Designing a minibinder against a heptose bisphosphate phosphatase

A tryptophan stands among acidic residues on a helix of D,D-heptose 1,7-bisphosphate phosphatase from Thorsellia. With a nearby strand, that helix forms the site for a 63-residue minibinder. All structures and outcomes here are computed by structure prediction, and none is measured.

Target sequence: MKPAIFLDRDGTLNLDKGYVHKIDDFKFFDGVIDSLKKLQEMDYLLVLVTNQSGIARGLFSESDFIQLTEWMDWSLADRGVNLDGIYYCPHHKDSLIDEYCLSCDCRKPKPGMLLDAAAELEIDLSKSIMVGDKIDDLVAAFEAGINDRYLIQWEEQKNYNRLHEVKTPKLESYEKIVTAHITSLDELIKLIK

Starting binder: MPEIVASWRAGSNPEHRNRRLLREADGSLALLERDARDPGRHRSDRRRISEEEFERLFRELRR

Structure prediction before any mutation:
């Protein structure tokens, strides 16, 4: 069994503009791909785990998500980064679309996507790392038995949020589940070397 | 419990670097394969596959 770096998508790999589903709206954070290459070279599996409730809310289709994901994945591959898995949850309990209207085990902060990835990819969760920009990512990781849990807030995202008056959540009630706060994946690499 | 293992899988086998395995939310399975001769190409040919073929291909991708 091998360790993995589990990654959220929006706000972790790319600028979170809310319900990103079009190629023209997708922007990788500066330097993130080079950092992913370094993590891959350190013999970590790279696994993307993302809540996509925009599908359940009818804001875009699962086909829209698949097309964007195809573009993102091949863009990474062309630069030497091969994700070992991408897991997504299209559900929400309040969906008006019957197919996606359920209280599933896969939507973070529930650990279902992490547990499924570990079973399928033979991952050692206790030696694995979670990186996400929301506390729900770290709660899911805690419930899955991932010991190292990093909250990431890119400066580029902070600038976007300030310019667009996006409110940032307070994290005081969950501080004990956060191993460290980081501002880039390069900072993670420095901490785990 | 609904078995929603919606996923996009690659493997460490360099002979299969242009292949991905897709499981959609409804459980349908596909092989995605791009033409390696088109650098920067971000489109794949998609072929529906059986559970048996999916499991075989997944083992091959991970070799």
């Amino acid at each position: 069994m091998k360790p993995a770096i589990f990654l959220d998508r929006d706000g972790t790999l790319n600028l979170d503009k809310g319900y990103v589903h079009k190629i023209d709206d997708f922007k990788f954070f500066d330097g993130v791909i080079d950092s992913l290459k370094k993590l891959q070279e350190m013999d970590y599996l790279l696994v993307l785990v993302t809540n996509q409730s925009g599908i359940a809310r009818g804001l875009f289709s699962e086909s829209d998500f698949i097309q964007l994901t195809e573009w993102m994945d091949w863009s990474l591959a062309d630069r030497g980064v091969n994700l070992d898995g991408i897991y997504y949850c299209p559900h929400h309990k309040d969906s008006l679309i019957d197919e996606y209207c359920l209280s599933c085990d896969c939507r973070k902060p529930k650990p279902g996507m992490l547990l499924d990835a570990a079973a399928e990819l033979e991952i050692d969760l206790s030696k694995s790392i979670m990186v996400g920009d929301k506390i729900d990512d770290l709660v899911a990781a805690f419930e899955a038995g991932i010991n190292d849990r990093y909250l990431i807030q890119w400066e580029e995202q902070k600038n976007y949020n300030r310019l667009h008056e996006v409110k940032t959540p307070k994290l005081e009630s969950y501080e004990k589940i956060v191993t460290a706060h980081i501002t880039s994946l390069d900072e993670l690499i420095k901490l785990i070397k | 419990m609904p078995e929603i293992v919606a996923s996009w899988r690659a493997g460490s086998n360099p002979e299969h670097r242009n292949r991905r395995l897709l499981r959609e939310a409804d459980g349908s399975l596909a092989l995605l394969e791009r033409d390696a001769r088109d650098p920067g190409r971000h489109r794949s040919d998609r072929r529906r596959i059986s559970e048996e073929e999916f499991e075989r291909l997944f083992r091959e991708l991970r070799r």

At the start, the binder's Ala6 and Trp8 form backbone hydrogen bonds with the target's Tyr88 and Ile86. The target's tryptophan, Trp74, is surrounded by the binder's Arg20, Arg34, His42 and Ser44. Each step mutates the binder and compares it with the running best, initially this design.

The first step, Arg20→His on the second strand, makes predicted affinity far lower, and no reliable binding mode remains. Arginine lies against the target's Trp74 and forms a salt bridge with Asp73. Histidine, shorter and mostly neutral, probably cannot do both.

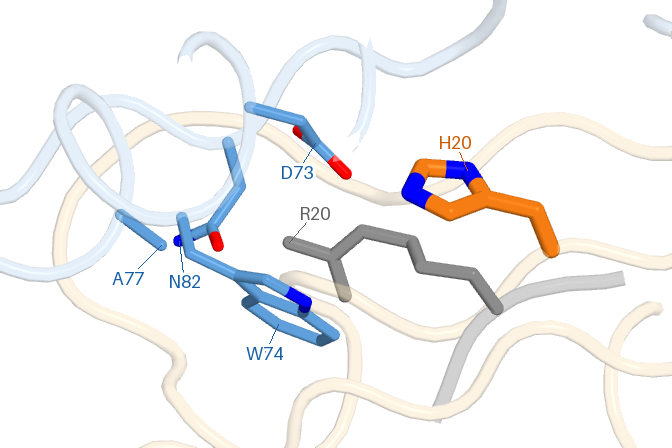
Arg20→His overlaid on the earlier pose, with the old side chain gray, the new one orange and target residues, including Asp73 and Trp74, blue. Throughout, dashed lines are the polar contacts of just the one model drawn; the text counts only contacts that most of the models share.

With Val5→Ile, in the N-terminal loop, predicted affinity falls sharply and the placement becomes uncertain. Valine rests against the target's Asp116, where there may be no room for even one more carbon.

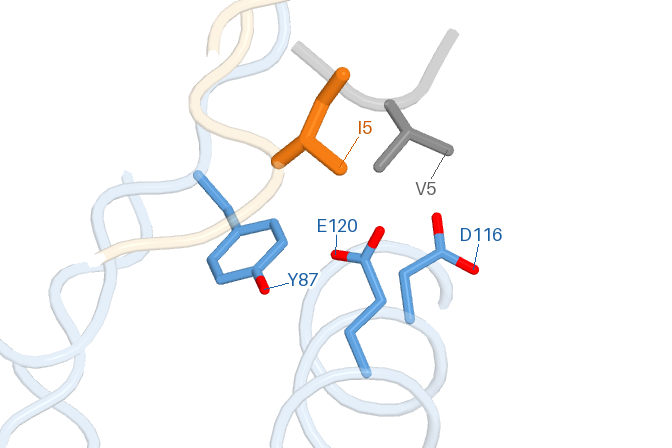
Val5→Ile on the earlier pose, near the target's Tyr87, Asp116 and Glu120.

Gly40→Arg is predicted to bind far worse, with no dependable docking. This loop glycine only grazes the target's Asp78. A positive charge might seem to suit that neighbor, but the loop may need glycine's backbone freedom.

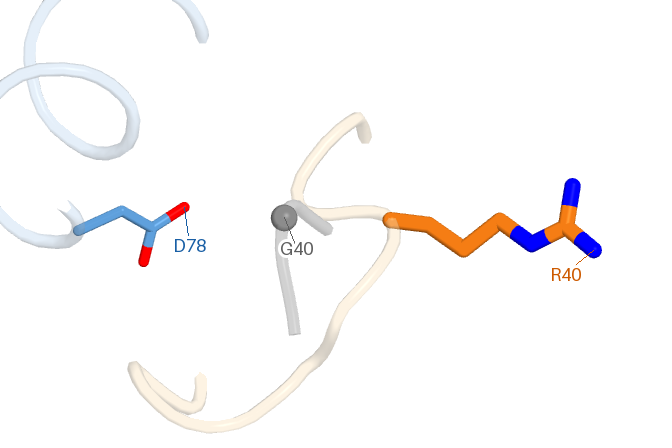
Gly40→Arg on the earlier pose, with the target's Asp78.

Gly40→Ser also greatly underperforms in silico and leaves the complex poorly defined. Since a small side chain fares like a large one, the likelier cause is the loss of glycine itself.

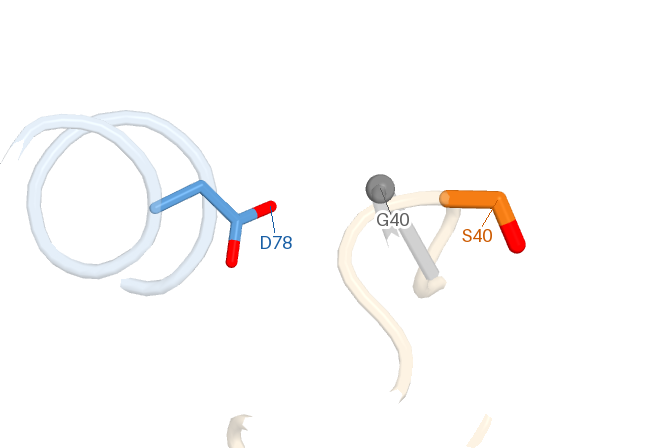
Gly40→Ser on the earlier pose, beside the target's Asp78.

Together, Arg41→Lys and Arg43→Met lower predicted affinity drastically, and no convincing pose emerges. Both loop arginines brush the target's Trp74, and Arg43 also skims Glu70. Such faint contacts do not explain the loss, and neither mutation can be blamed alone.

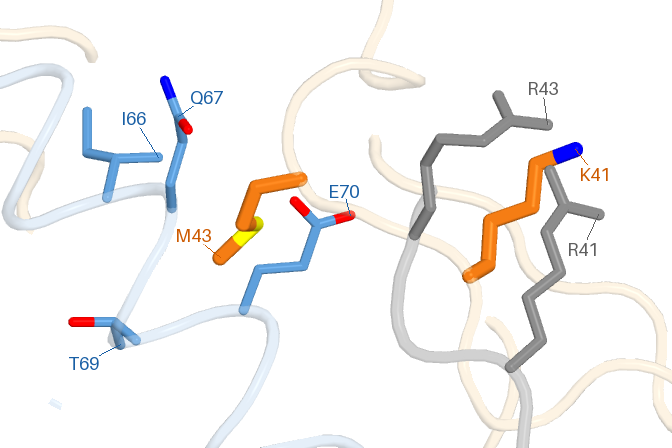
Arg41→Lys and Arg43→Met on the earlier pose, with the target's Ile66, Thr69 and Glu70.

Arg41→Glu leaves predicted affinity about the same. The glutamate has no lasting contact with the target, though the binder's His42 now reaches the target's Ser75 and its Ser44 settles against Glu70. Position 41 appears not to need a positive charge, which casts suspicion on the earlier mutation at 43. The starting design remains the running best.

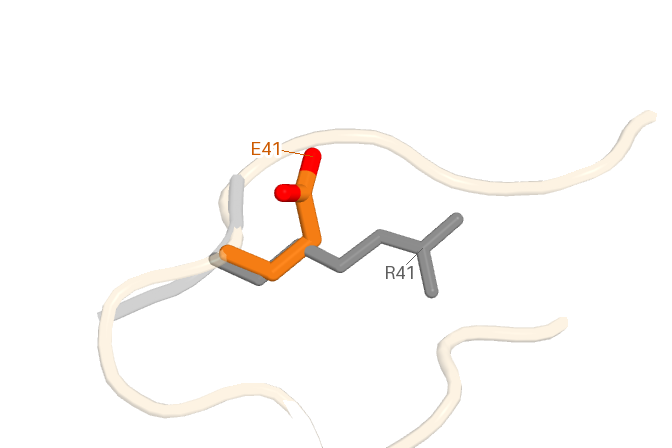
Arg41→Glu, with no target residue near enough to draw.

Ala25→Lys, in a loop, is predicted to diminish binding. Alanine's backbone hydrogen-bonds to the target's Glu62, whereas lysine forms salt bridges with Glu62 and Glu99 and a hydrogen bond with Tyr100. However, the binder's Ala6 loses its backbone bond to Tyr88, and its Leu22 and Glu24 leave Ile66. The new charge pairs seem a poor trade for that pairing and packing.

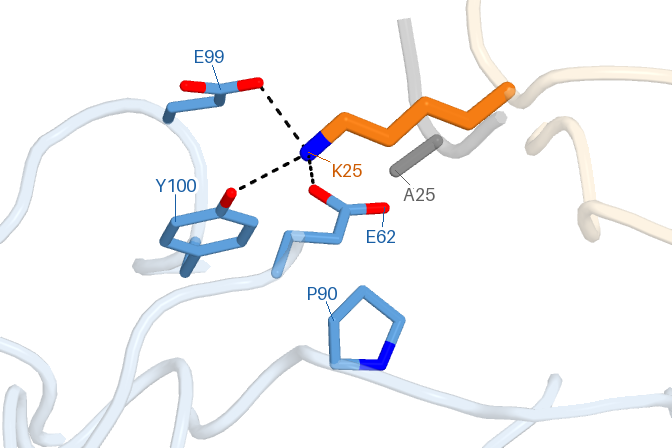
Ala25→Lys among the target's Glu62, Glu99 and Tyr100.

The combination of Ala6→Tyr and Ser7→Phe is predicted to bind about as well as the running best. The binder shifts: residue 6 pairs with the target's Ile86 instead of Tyr88, and residue 7 moves from Tyr87 to Thr69, Glu70 and Ile86. The binder's Trp8 loses Ile66, Thr69 and Glu70, so one aromatic ring apparently just substitutes for another. Neither mutation is kept.

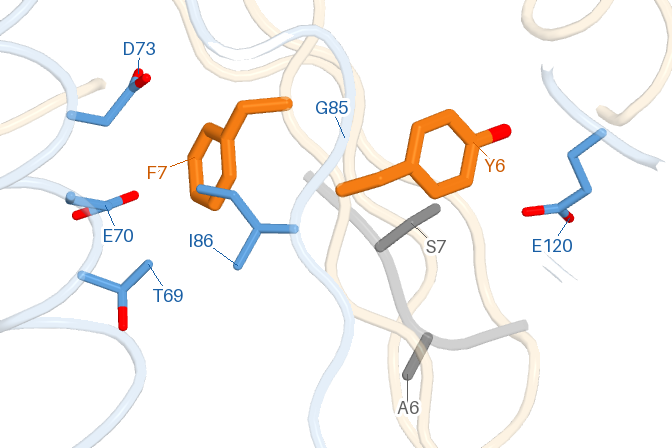
Ala6→Tyr and Ser7→Phe, with the old binder laid onto the new pose, near the target's Thr69, Glu70 and Ile86.

Predicted affinity falls steeply with Arg20→Trp, and the docking is again unreliable. Tryptophan offers a broad surface to the target's Trp74 but no charge for Asp73. Taken with the histidine result, this suggests that a ring cannot replace a long, positive side chain here.

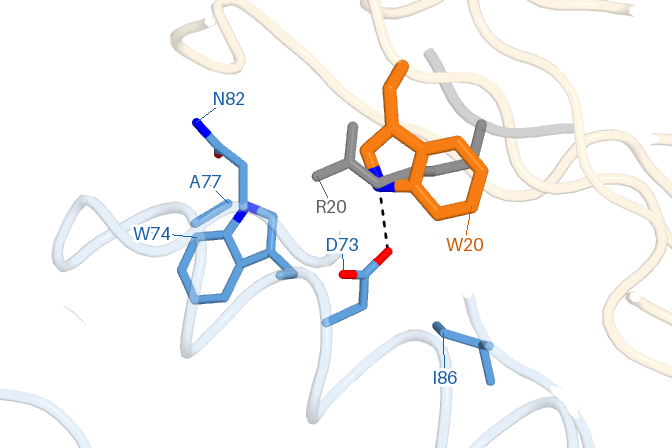
Arg20→Trp beside the target's Asp73 and Trp74.

Asp26→Glu makes little difference to predicted affinity and is set aside. The loop aspartate sits close to the like charge of the target's Glu99, which the glutamate only just reaches. Any relief may be offset elsewhere, as the binder's Arg62 loses its salt bridge with the target's Glu122.

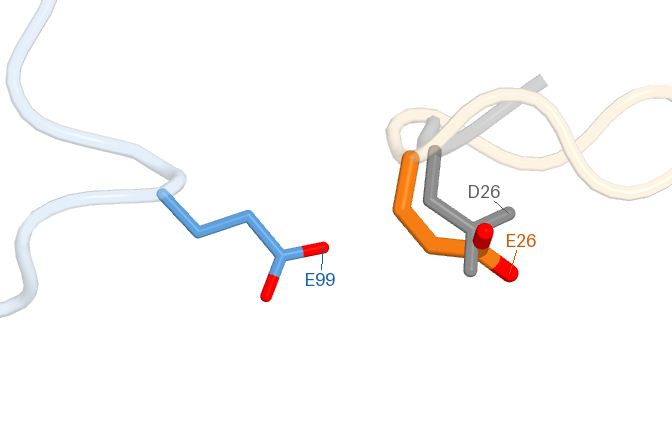
Asp26→Glu and the target's Glu99.

Arg9→Glu, on the first strand, is predicted to bind much worse, without a trustworthy pose. Arginine forms a salt bridge with the target's Glu120, so the reversal probably turns attraction into repulsion, with Asp84 also nearby.

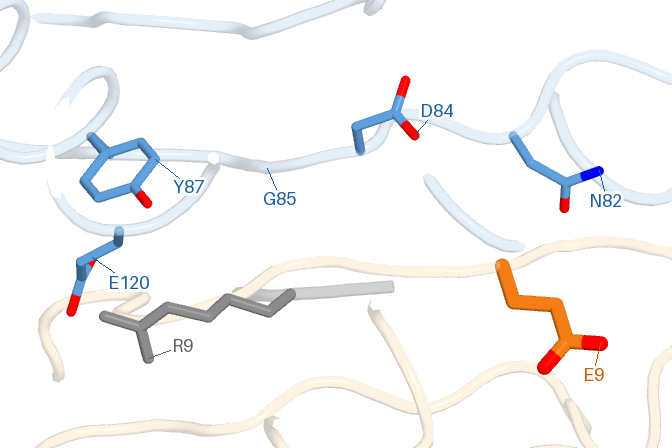
Arg9→Glu on the earlier pose, near the target's Asp84, Tyr87 and Glu120.

Arg19→Trp gives a far lower predicted affinity, with no credible placement. This second-strand arginine scarcely meets the target's Trp74, so its contacts do not explain the result. The running best is still the starting design.

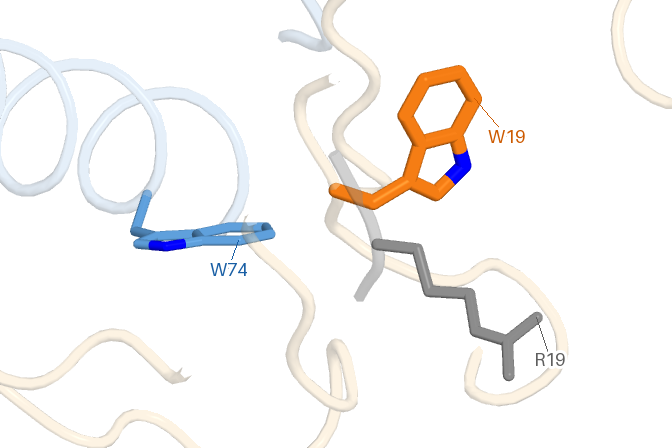
Arg19→Trp on the earlier pose, with the target's Trp74.

With Ile4→Lys, predicted affinity rises, and this variant becomes the running best. The loop isoleucine only skirts the target's His91, while lysine lies loosely by Asp116. The binder's Val5 gains a backbone hydrogen bond to Asp116, its Trp8 packs against Asp73, and its His42 meets Ser75. A positive charge plausibly suits this acidic patch and helps its neighbors settle.

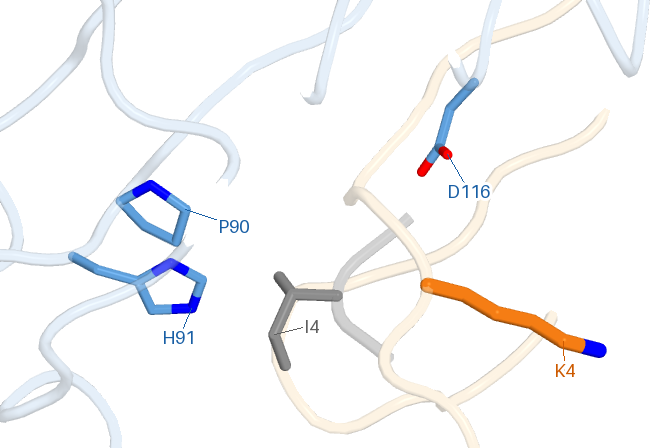
Ile4→Lys near the target's His91 and Asp116.

Arg9→Ile and Glu24→Met together outperform the running best in silico, and both are carried forward. Isoleucine gives up the salt bridge with the target's Glu120 to pack against Tyr87 and Leu121. On the second strand, methionine keeps the contact with Ile66 and replaces a like-charge encounter with the target's Glu62 by packing against it. Either mutation could account for the gain. Still, position 9 can evidently do without arginine in this setting, so the trouble with glutamate was probably its negative charge.

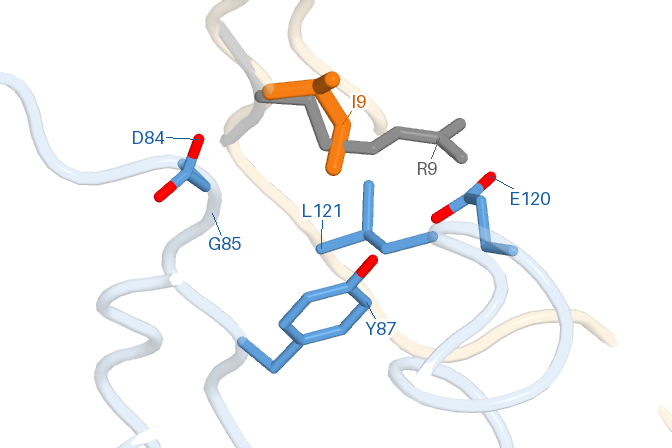
Arg9→Ile near the target's Tyr87, Glu120 and Leu121.

Ser7→Ala, added to the design carrying Lys4, Ile9 and Met24, is predicted to boost binding and joins the running best. Both side chains lie against the target's Tyr87, and a methyl group may suit that ring better than a hydroxyl does. The binder's Ile9 loses its packing with Tyr87 and Leu121, so the gain does not seem to come from added contacts.

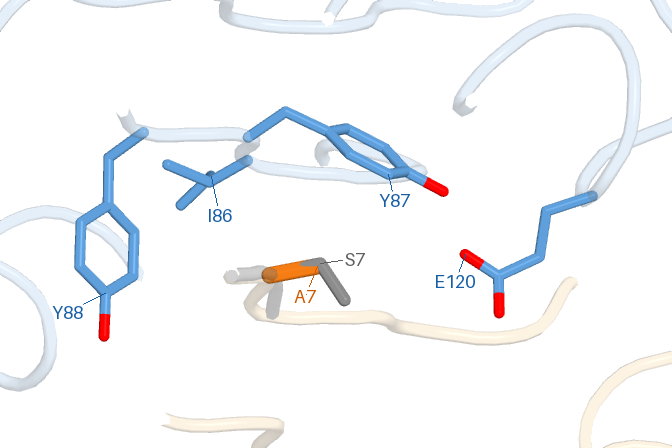
Ser7→Ala with the target's Ile86, Tyr87 and Tyr88.

Predicted affinity holds roughly steady with Ala25→Ser, which is not retained. Serine preserves the backbone bond to the target's Glu62, adds a side-chain hydrogen bond to it and touches Pro90. A small residue seems to fit where lysine was disruptive, but an exposed hydrogen bond may gain little over one with water.

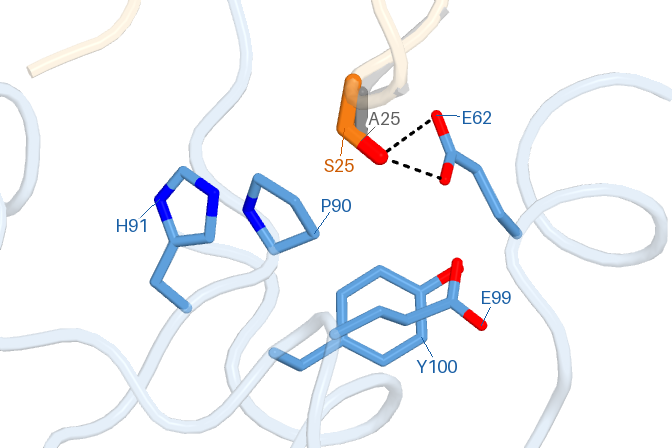
Ala25→Ser near the target's Glu62 and Pro90.

Glu3→Ala has no appreciable effect on predicted affinity, so the running best stands. Neither residue at this loop position stays in contact with the target.

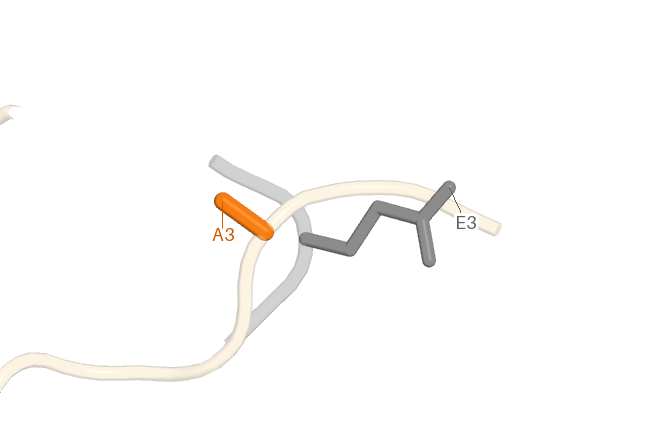
Glu3→Ala, with no target residue close enough to show.

The best design overall carries Ile4→Lys, Ser7→Ala, Arg9→Ile and Glu24→Met. It is predicted to bind far better than the start, through a confidently modelled interface in which its Lys4 forms a salt bridge with the target's Glu120.

Final binder: MPEKVAAWIAGSNPEHRNRRLLRMADGSLALLERDARDPGRHRSDRRRISEEEFERLFRELRR

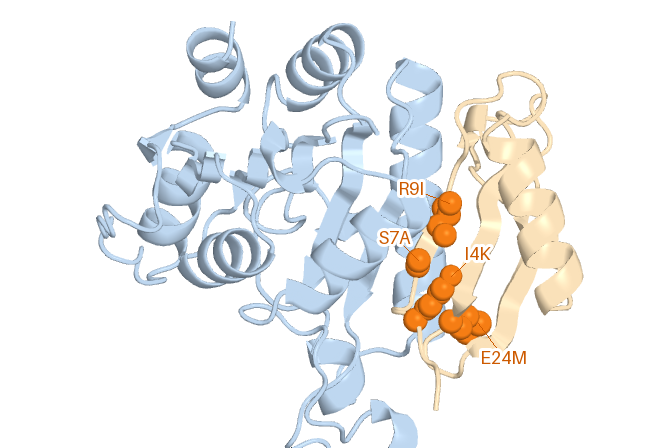
The final complex, with the target pale blue, the binder pale orange and the mutated side chains as orange spheres.

The predictions favor a binder whose residues 6 and 8 pair by their backbones with the target's Tyr88 and Ile86, with valine at 5 and alanine at 7 against Tyr87, and Trp8 against the helix at Thr69, Glu70 and Asp73. They favor arginine at 20, spanning the target's Asp73 and Trp74, supported by the binder's Arg34, His42 and Ser44. Lysine at 4 suits the acidic patch of Asp116 and Glu120, and nonpolar residues at 9 and 24 are favored as a pair. Position 25 is best kept small and position 40 kept as glycine. The changes to avoid are a negative charge at 9, isoleucine at 5, rings at 19 or 20, and the paired loss of arginines 41 and 43.